The binder covers a helical patch on a dynein light chain from Stentor coeruleus. The patch is largely polar, with several acidic side chains, a few serines, an arginine, a lysine and a hydrophobic isoleucine. The binder is a nanobody (VHH) of 113 residues, numbered sequentially along its chain rather than by an antibody scheme.

Target sequence: MQSLEKTKEELKDILDSLVGRMTNSRQQWTEDEISQLSVEVPQKVVEELYSSNKNFKFCAVCTITKKTQSSLHINSACMWNAERDGFISTQAENALFFCIVNVFAVGI

Starting binder: EVQLVESGGGVVQPGGSLRLSCVASRIDVRDNWMAWYRQTPGNQRDWLATILLSGYPLYADSVKGRFTVSRDNAKNTVYLQMNSLRPEDTALYYCRDEDNDYWGQGTLVTVSS

The predicted pose of the binder on its target:
């Protein structure tokens, strides 16, 4: 029986690799391509995470922000079972923007 | 300092199979994202597959279902099993340690019709 912490490490491994590769899939980006990325990333993330582990329902949120001097605050709160449910996140970047993906995994 | 040595390339007919090997030294394949890429003349190297720390595989859409990445931790070796080969799979195949950005020298695969 695998612990939740080890399971989260495995899910994070997938999340980091996938989001990093997708964020760096192009050398130049149009606004339309950035918008399309924001749709495709969370879709691909939940597909791959579910393929790796059928014991969770997954919800993913993708936030893309250009590199500027303004601040960005993203917060969440969950009332759930901390022994079965978990949160993982990743932040990837390229020369133009950050891509932040937050994933909520709710144990079935 | 890191060395990646690919082998297993060769000439096969369309529909055939090959298994490529990548023996790593001075890194542990369990601790690194190990990947396969391929390159045709005049083109960029194309990502094919990555085996993650847990052993979970990721694939490019172009090879999903035909190629399988795996590893043998005891031999510190990563494999690429290539099935249902097509002439367009003809390329120089590279092993890469994505975490440290090290590349092997490549092994040539030729699928001749």
């Amino acid at each position: 029986m695998q612990s939740l912490e080890k399971t989260k490490e495995e899910l994070k491994d997938i999340l980091d690799s996938l989001v990093g590769r997708m964020t760096n899939s192009r050398q130049q980006w149009t606004e339309d391509e950035i918008s399309q990325l924001s749709v495709e990333v969370p879709q691909k993330v939940v597909e791959e995470l579910y393929s790796s582990n059928k014991n969770f329902k997954f919800c993913a949120v993708c936030t893309i922000t250009k590199k500027t001097q303004s601040s960005l605050h993203i917060n969440s709160a969950c009332m759930w079972n901390a022994e079965r449910d978990g949160f993982i996140s990743t932040q990837a970047e390229n020369a133009l923007f950050f891509c932040i993906v937050n994933v909520f995994a709710v144990g079935i | 300092e890191v060395q990646l040595v690919e082998s297993g390339g060769g000439v096969v007919q369309p529909g055939g199979s090959l298994r490529l090997s990548c023996v790593a030294s001075r890194i542990d394949v369990r601790d690194n994202w190990m990947a396969w890429y391929r390159q045709t003349p005049g083109n960029q190297r194309d990502w094919l597959a990555t085996i993650l720390l847990s052993g979970y595989p990721l694939y490019a859409d172009s090879v999903k279902g035909r190629f399988t990445v795996s590893r043998d931790n005891a031999k510190n070796t990563v494999y690429l099993q290539m099935n249902s080969l097509r002439p367009e799979d003809t390329a120089l195949y590279y092993c890469r340690d994505e975490d440290n950005d090290y590349w092997g020298q490549g092994t040539l695969v030729t699928v001749s019709s």

All structures and binding differences here come from a computational model that assesses predicted interfaces, and none is measured.

In the starting complex, the binder's CDR2 runs across target residues Glu10, Asp13, Ile14, Ser17, Glu48 and Ser52. Binder Trp33, in CDR1, hydrogen-bonds to target Asp13 and lies against Asp16 and Ser17. Target Arg21 meets the binder's framework Trp47, CDR2 Thr50 and CDR3 Glu98. Each variant is built from and compared with the reference, meaning the best design so far, which at first is the starting binder.

Ser54Glu changes a CDR2 serine that rests against target Glu10 and hydrogen-bonds through its backbone to Asp13. Against the reference, the variant is predicted to bind far more weakly. The model finds no reliable binding geometry, so there are no new contacts to read. A longer side chain may crowd this spot, and its negative charge would sit close to the target's acidic groups.

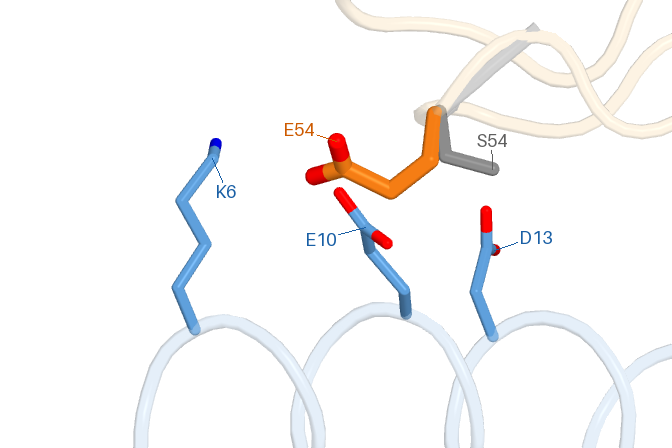
Ser54Glu overlaid on the reference pose near target Lys6, Glu10 and Asp13, with the old side chain gray, the new one orange and target residues blue. Only one of the repeated predictions is pictured each time, with dashes for its possible hydrogen bonds; the description keeps to bonds found in a majority of the models.

Leu52Ile alters the CDR2 leucine that lies against target Asp13, Ile14 and Ser17. The computed effect on binding is strongly detrimental, and the complex cannot be placed with confidence. Isoleucine matches leucine in size and hydrophobicity but branches closer to the backbone, which suggests that shape matters here.

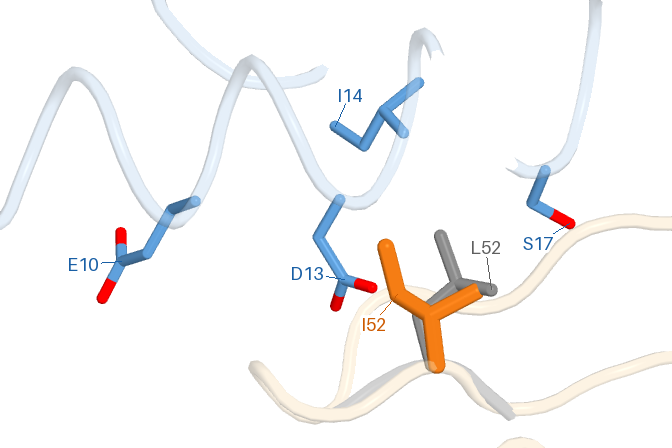
Leu52Ile overlaid on the reference pose beside target Glu10, Asp13, Ile14 and Ser17.

Leu58Asn puts a polar amide in place of the CDR2 leucine that touches target Glu48. In this binder, the change is predicted to impair binding severely. No dependable pose emerges. Leucine probably fits against the nonpolar stem of the glutamate, a contact that the shorter, polar asparagine would reproduce poorly.

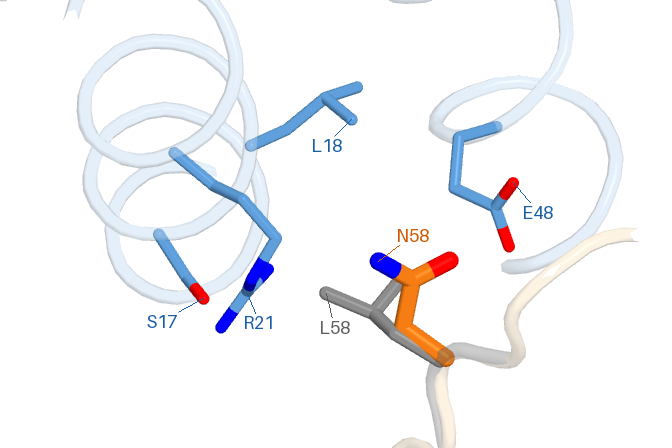
Leu58Asn overlaid on the reference pose near target Ser17, Leu18, Arg21 and Glu48.

Glu98Asp shortens the CDR3 side chain that forms a salt bridge with target Arg21. With this change, the modelled affinity holds about steady, and the reference keeps Glu98. The aspartate retains the charge but only grazes Arg21. The contacts do not explain why losing the salt bridge costs so little.

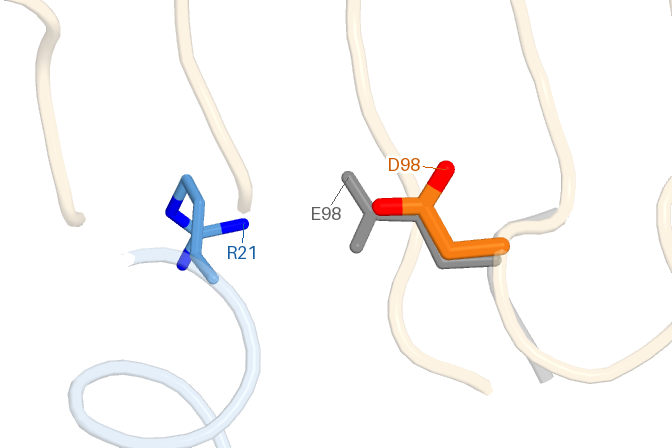
Glu98Asp shown with target Arg21.

Leu58Phe brings an aromatic ring to the binder position where leucine meets target Glu48. The computed result is much weaker binding, with an uncertain pose. Phenylalanine is hydrophobic but bulkier and flatter than leucine. Taken with the asparagine variant, this suggests that the site depends on fit as well as nonpolar character.

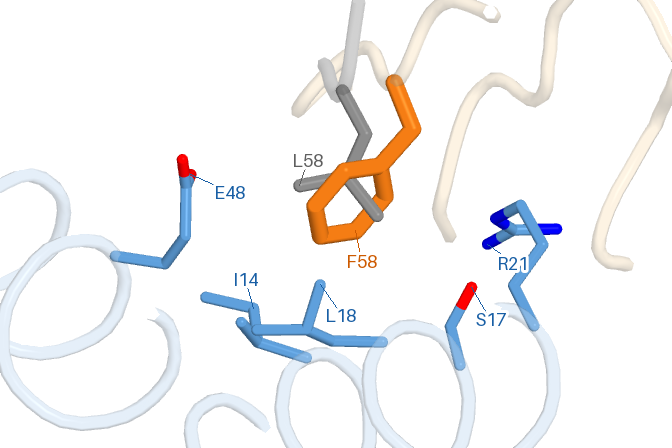
Leu58Phe among target Ile14, Ser17, Leu18, Arg21 and Glu48.

Leu52Phe enlarges the binder side chain that sits on target Asp13, Ile14 and Ser17. Given this change, the model expects greatly diminished binding. It does not settle on a convincing complex. The ring may be too large for the space against the helix, pushing neighboring CDR2 residues away from their partners.

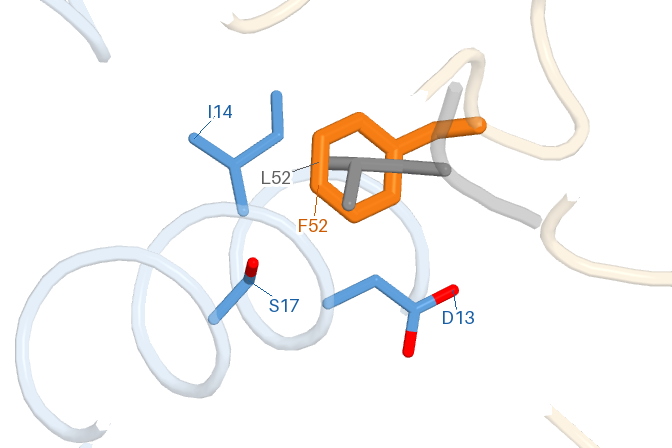
Leu52Phe beside target Asp13, Ile14 and Ser17.

Ser54Leu places a hydrophobic side chain where the binder's serine touches target Glu10 and makes its backbone hydrogen bond to Asp13. This variant is predicted to bind far less tightly than the reference, and its placement is unreliable. Since uncharged leucine fares badly just as glutamate does, repulsion cannot account for both. Limited room is the simpler inference.

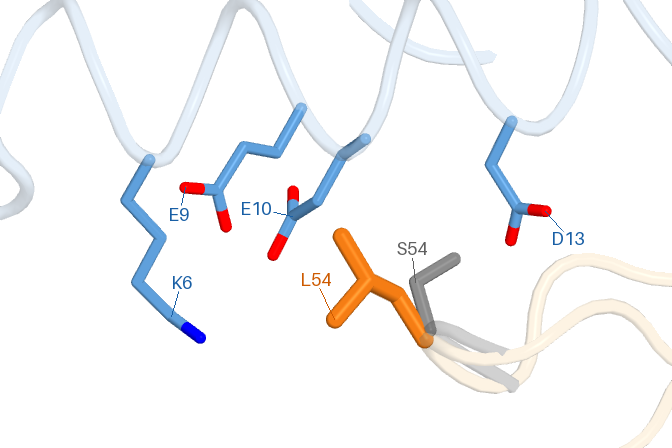
Leu54 of the Ser54Leu variant overlaid on the reference pose near target Lys6, Glu9, Glu10 and Asp13.

Leu52Ala trims the binder's contact with target Asp13, Ile14 and Ser17 down to a methyl group. The modelled effect on binding is highly unfavorable, and no well-defined pose is found. Alanine should fit easily, so the likely cost is lost packing, especially against hydrophobic Ile14.

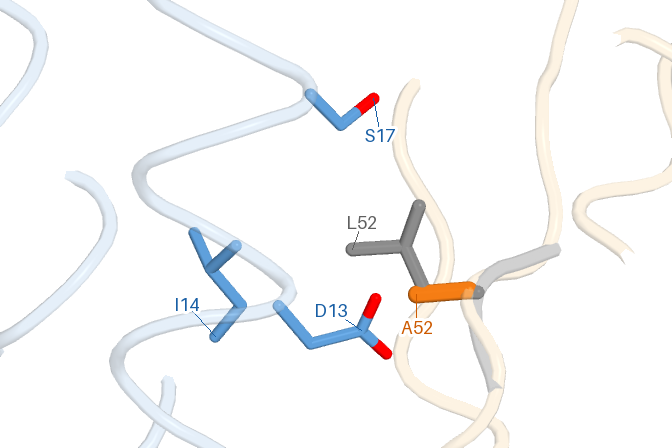
Leu52Ala overlaid on the reference pose beside target Asp13, Ile14 and Ser17.

Leu52Pro replaces the same leucine, on target Asp13, Ile14 and Ser17, with a residue whose side chain loops back onto the backbone. Introducing it is predicted to weaken binding sharply. The binding geometry is again unresolved. Proline lacks leucine's reach, and it may also distort the stretch of CDR2 whose backbone bonds to Asp13.

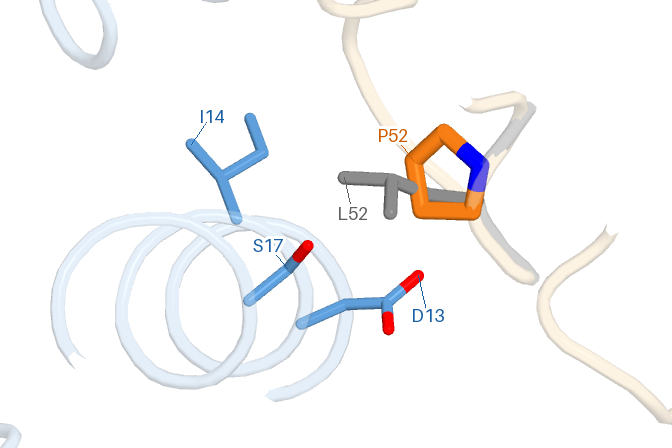
Leu52Pro overlaid on the reference pose beside target Asp13, Ile14 and Ser17.

Leu52Thr offers target Asp13, Ile14 and Ser17 a small, hydroxyl-bearing side chain instead of the binder's leucine. The computed affinity falls steeply, without a trustworthy pose. Threonine is shorter and more polar, and it branches early like isoleucine. Together, the substitutions at position 52 point to a need for leucine's particular length and shape.

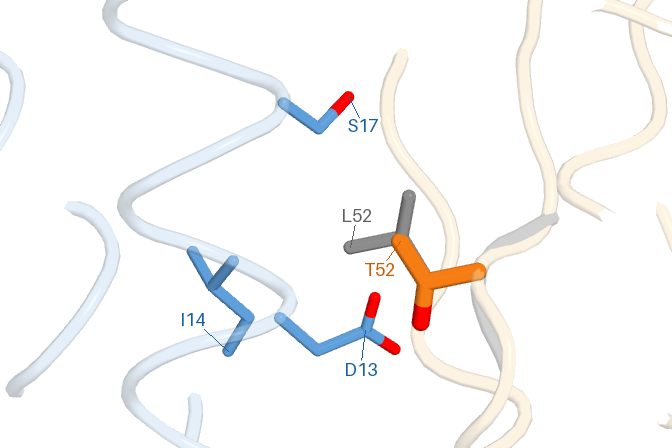
Leu52Thr overlaid on the reference pose beside target Asp13, Ile14 and Ser17.

Thr50Gln lengthens the CDR2 residue that hydrogen-bonds to target Arg21. The calculation gives tighter binding, and this variant becomes the reference. Gln50 keeps a hydrogen bond to Arg21 and adds one to Ser17, while elsewhere binder Asp61 gains a salt bridge with target Lys44. The likely advantage is that glutamine's amide, which both donates and accepts hydrogen bonds, reaches far enough to link neighboring turns of the target helix.

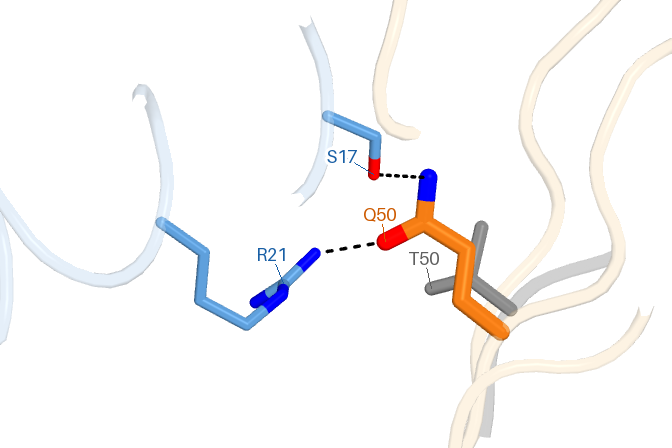
Thr50Gln with target Ser17 and Arg21.

Leu53Ala, made with Gln50 in place, shortens a CDR2 leucine that both lies against target Asp13 and hydrogen-bonds to it through the backbone. The model expects diminished binding, so Leu53 stays. Alanine preserves the backbone bond but loses the packing. The leucine side chain therefore seems to contribute in its own right, perhaps by partly shielding that bond from water.

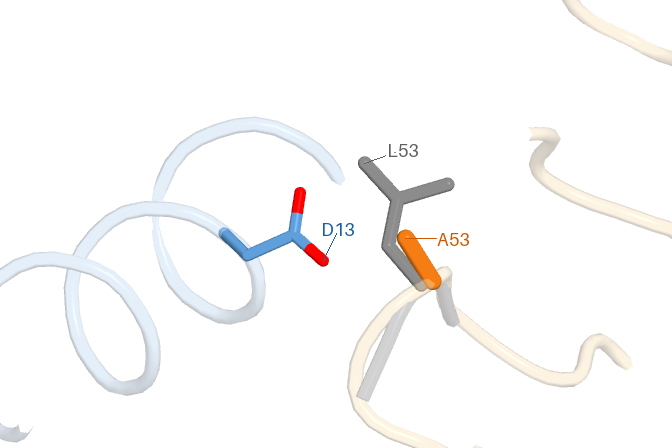
Leu53Ala next to target Asp13.

Tyr56Arg replaces the CDR2 tyrosine that rests on target Ile14, Glu48 and Ser52 and hydrogen-bonds to Glu48. Compared with the reference, the variant is predicted to bind much more weakly. The model cannot position it reliably. Although arginine could in principle pair with Glu48, its flexible, charged chain is probably a poor substitute for a ring lying against Ile14.

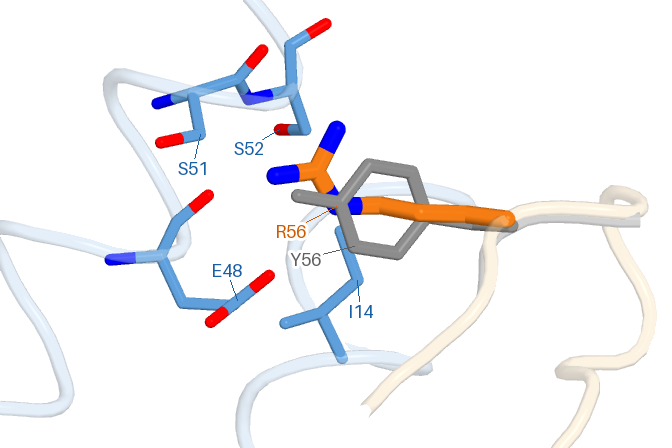
Tyr56Arg overlaid on the reference pose near target Ile14, Glu48, Ser51 and Ser52.

Leu58Pro puts proline at the CDR2 position where leucine contacts target Glu48. The predicted effect on binding is severely detrimental, and the pose is in doubt. Proline would give up much of the side-chain contact and could disturb the local strand. Like asparagine and phenylalanine, it apparently cannot reproduce leucine's fit.

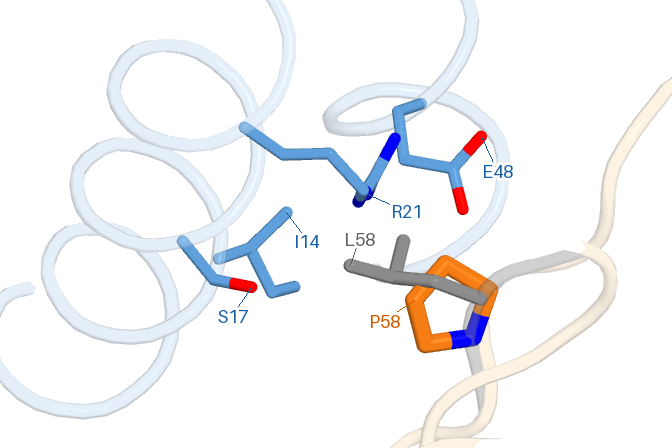
Leu58Pro near target Ile14, Ser17, Arg21 and Glu48.

Glu98Asp is now made in the Gln50 reference, where the binder's glutamate still forms a salt bridge with target Arg21. Introduced here, it improves predicted binding, and the variant carrying both changes becomes the reference. This time Asp98 makes the salt bridge, whereas alongside Thr50 it scarcely reaches the arginine. Gln50 may hold Arg21 where the shorter, less flexible acid can meet it, though the contact list alone does not establish why aspartate is preferred.

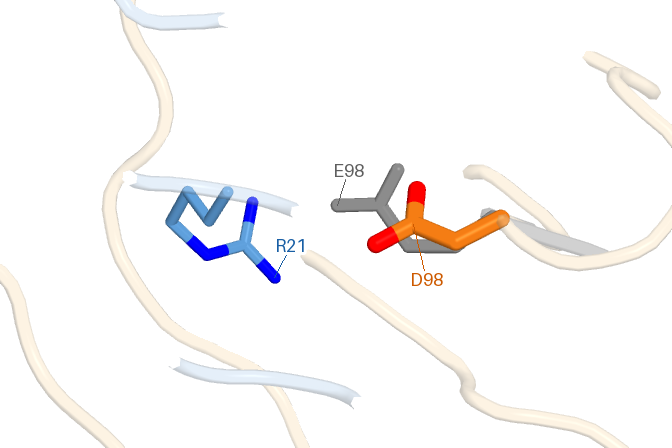
Glu98Asp in the Gln50 background, shown with target Arg21.

Tyr56His, built on Thr50Gln/Glu98Asp, puts a smaller ring in place of the tyrosine that touches target Ile14, Glu48 and Ser52 and hydrogen-bonds to Glu48. The modelled affinity falls, and the reference is unchanged. His56 still meets Ile14 and Ser52 and bonds to Glu48, but no longer packs against that glutamate. The smaller, more polar ring probably fills the site less completely.

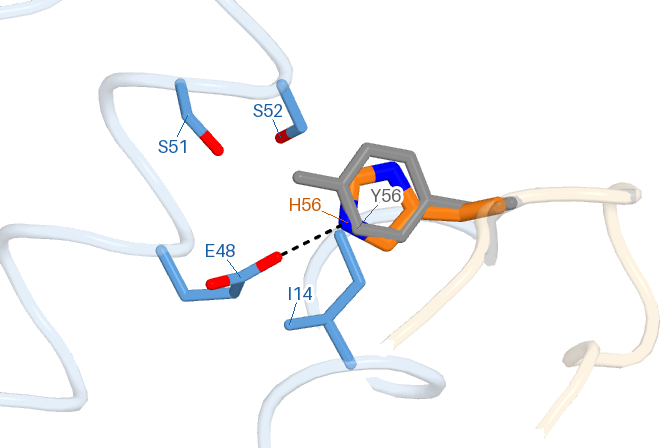
Tyr56His among target Ile14, Glu48, Ser51 and Ser52.

Tyr56Trp puts a larger ring system in place of that tyrosine, with its packing on target Ile14, Glu48 and Ser52 and its hydrogen bond to Glu48. The computed outcome is far weaker binding. Trp56 keeps the hydrogen bond, touches Ile14 and Ser52 and extends to Ser51, while binder Ser54 recovers a backbone bond to target Asp13 that the reference lacks. As with histidine, packing against Glu48 is lost, which may matter, but the contacts do not explain so large a drop.

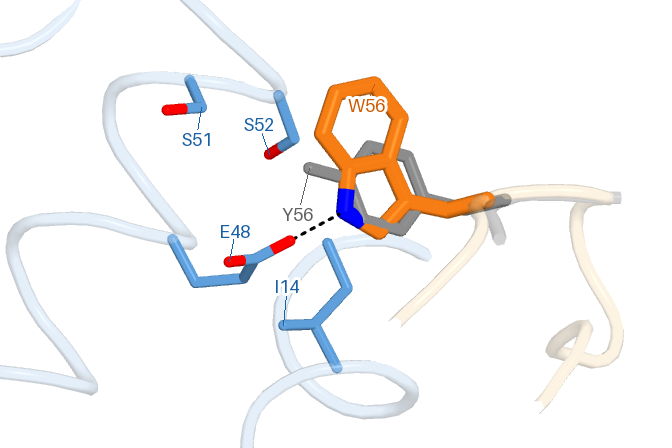
Tyr56Trp among target Ile14, Glu48, Ser51 and Ser52.

The best design overall is Thr50Gln/Glu98Asp. It is predicted to bind far better than the starting binder, although confidence in its modelled interface is only moderate. The Asp61 salt bridge to target Lys44 seen with Thr50Gln alone does not appear in this model.

Final binder: EVQLVESGGGVVQPGGSLRLSCVASRIDVRDNWMAWYRQTPGNQRDWLAQILLSGYPLYADSVKGRFTVSRDNAKNTVYLQMNSLRPEDTALYYCRDDDNDYWGQGTLVTVSS

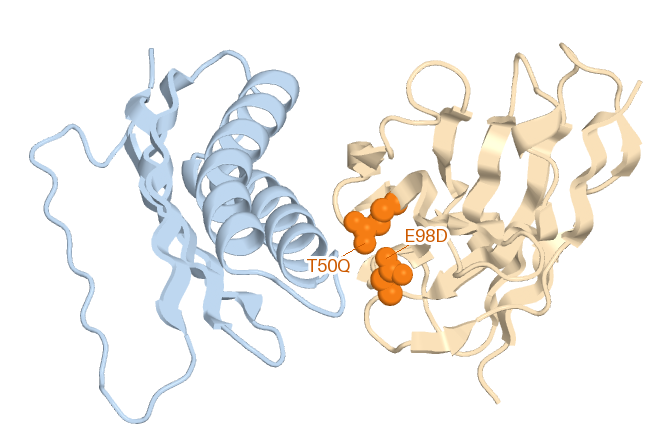
The whole final complex, with the target pale blue, the binder pale orange and the changed side chains Gln50 and Asp98 as orange spheres.

On this target, the predictions favor a closely fitted CDR2 together with polar partners for Ser17 and Arg21. The binder's packing is best served by leucine at 52 against target Asp13, Ile14 and Ser17, leucine at 53 over Asp13, and leucine at 58 against Glu48. At 56 the preference is tyrosine, which both packs against Glu48 and hydrogen-bonds to it, and at 54 it is the small serine beside Glu10. Binder Trp33 and Trp47 also remain in the interface, but no variant tests them.

The predicted gains come around target Arg21, from a glutamine at binder position 50 that also reaches Ser17 and, once that is present, an aspartate at 98. The model disfavors larger side chains at 54, trimming Leu53, and every replacement tried at 52, 56 and 58, including one as conservative as isoleucine for leucine.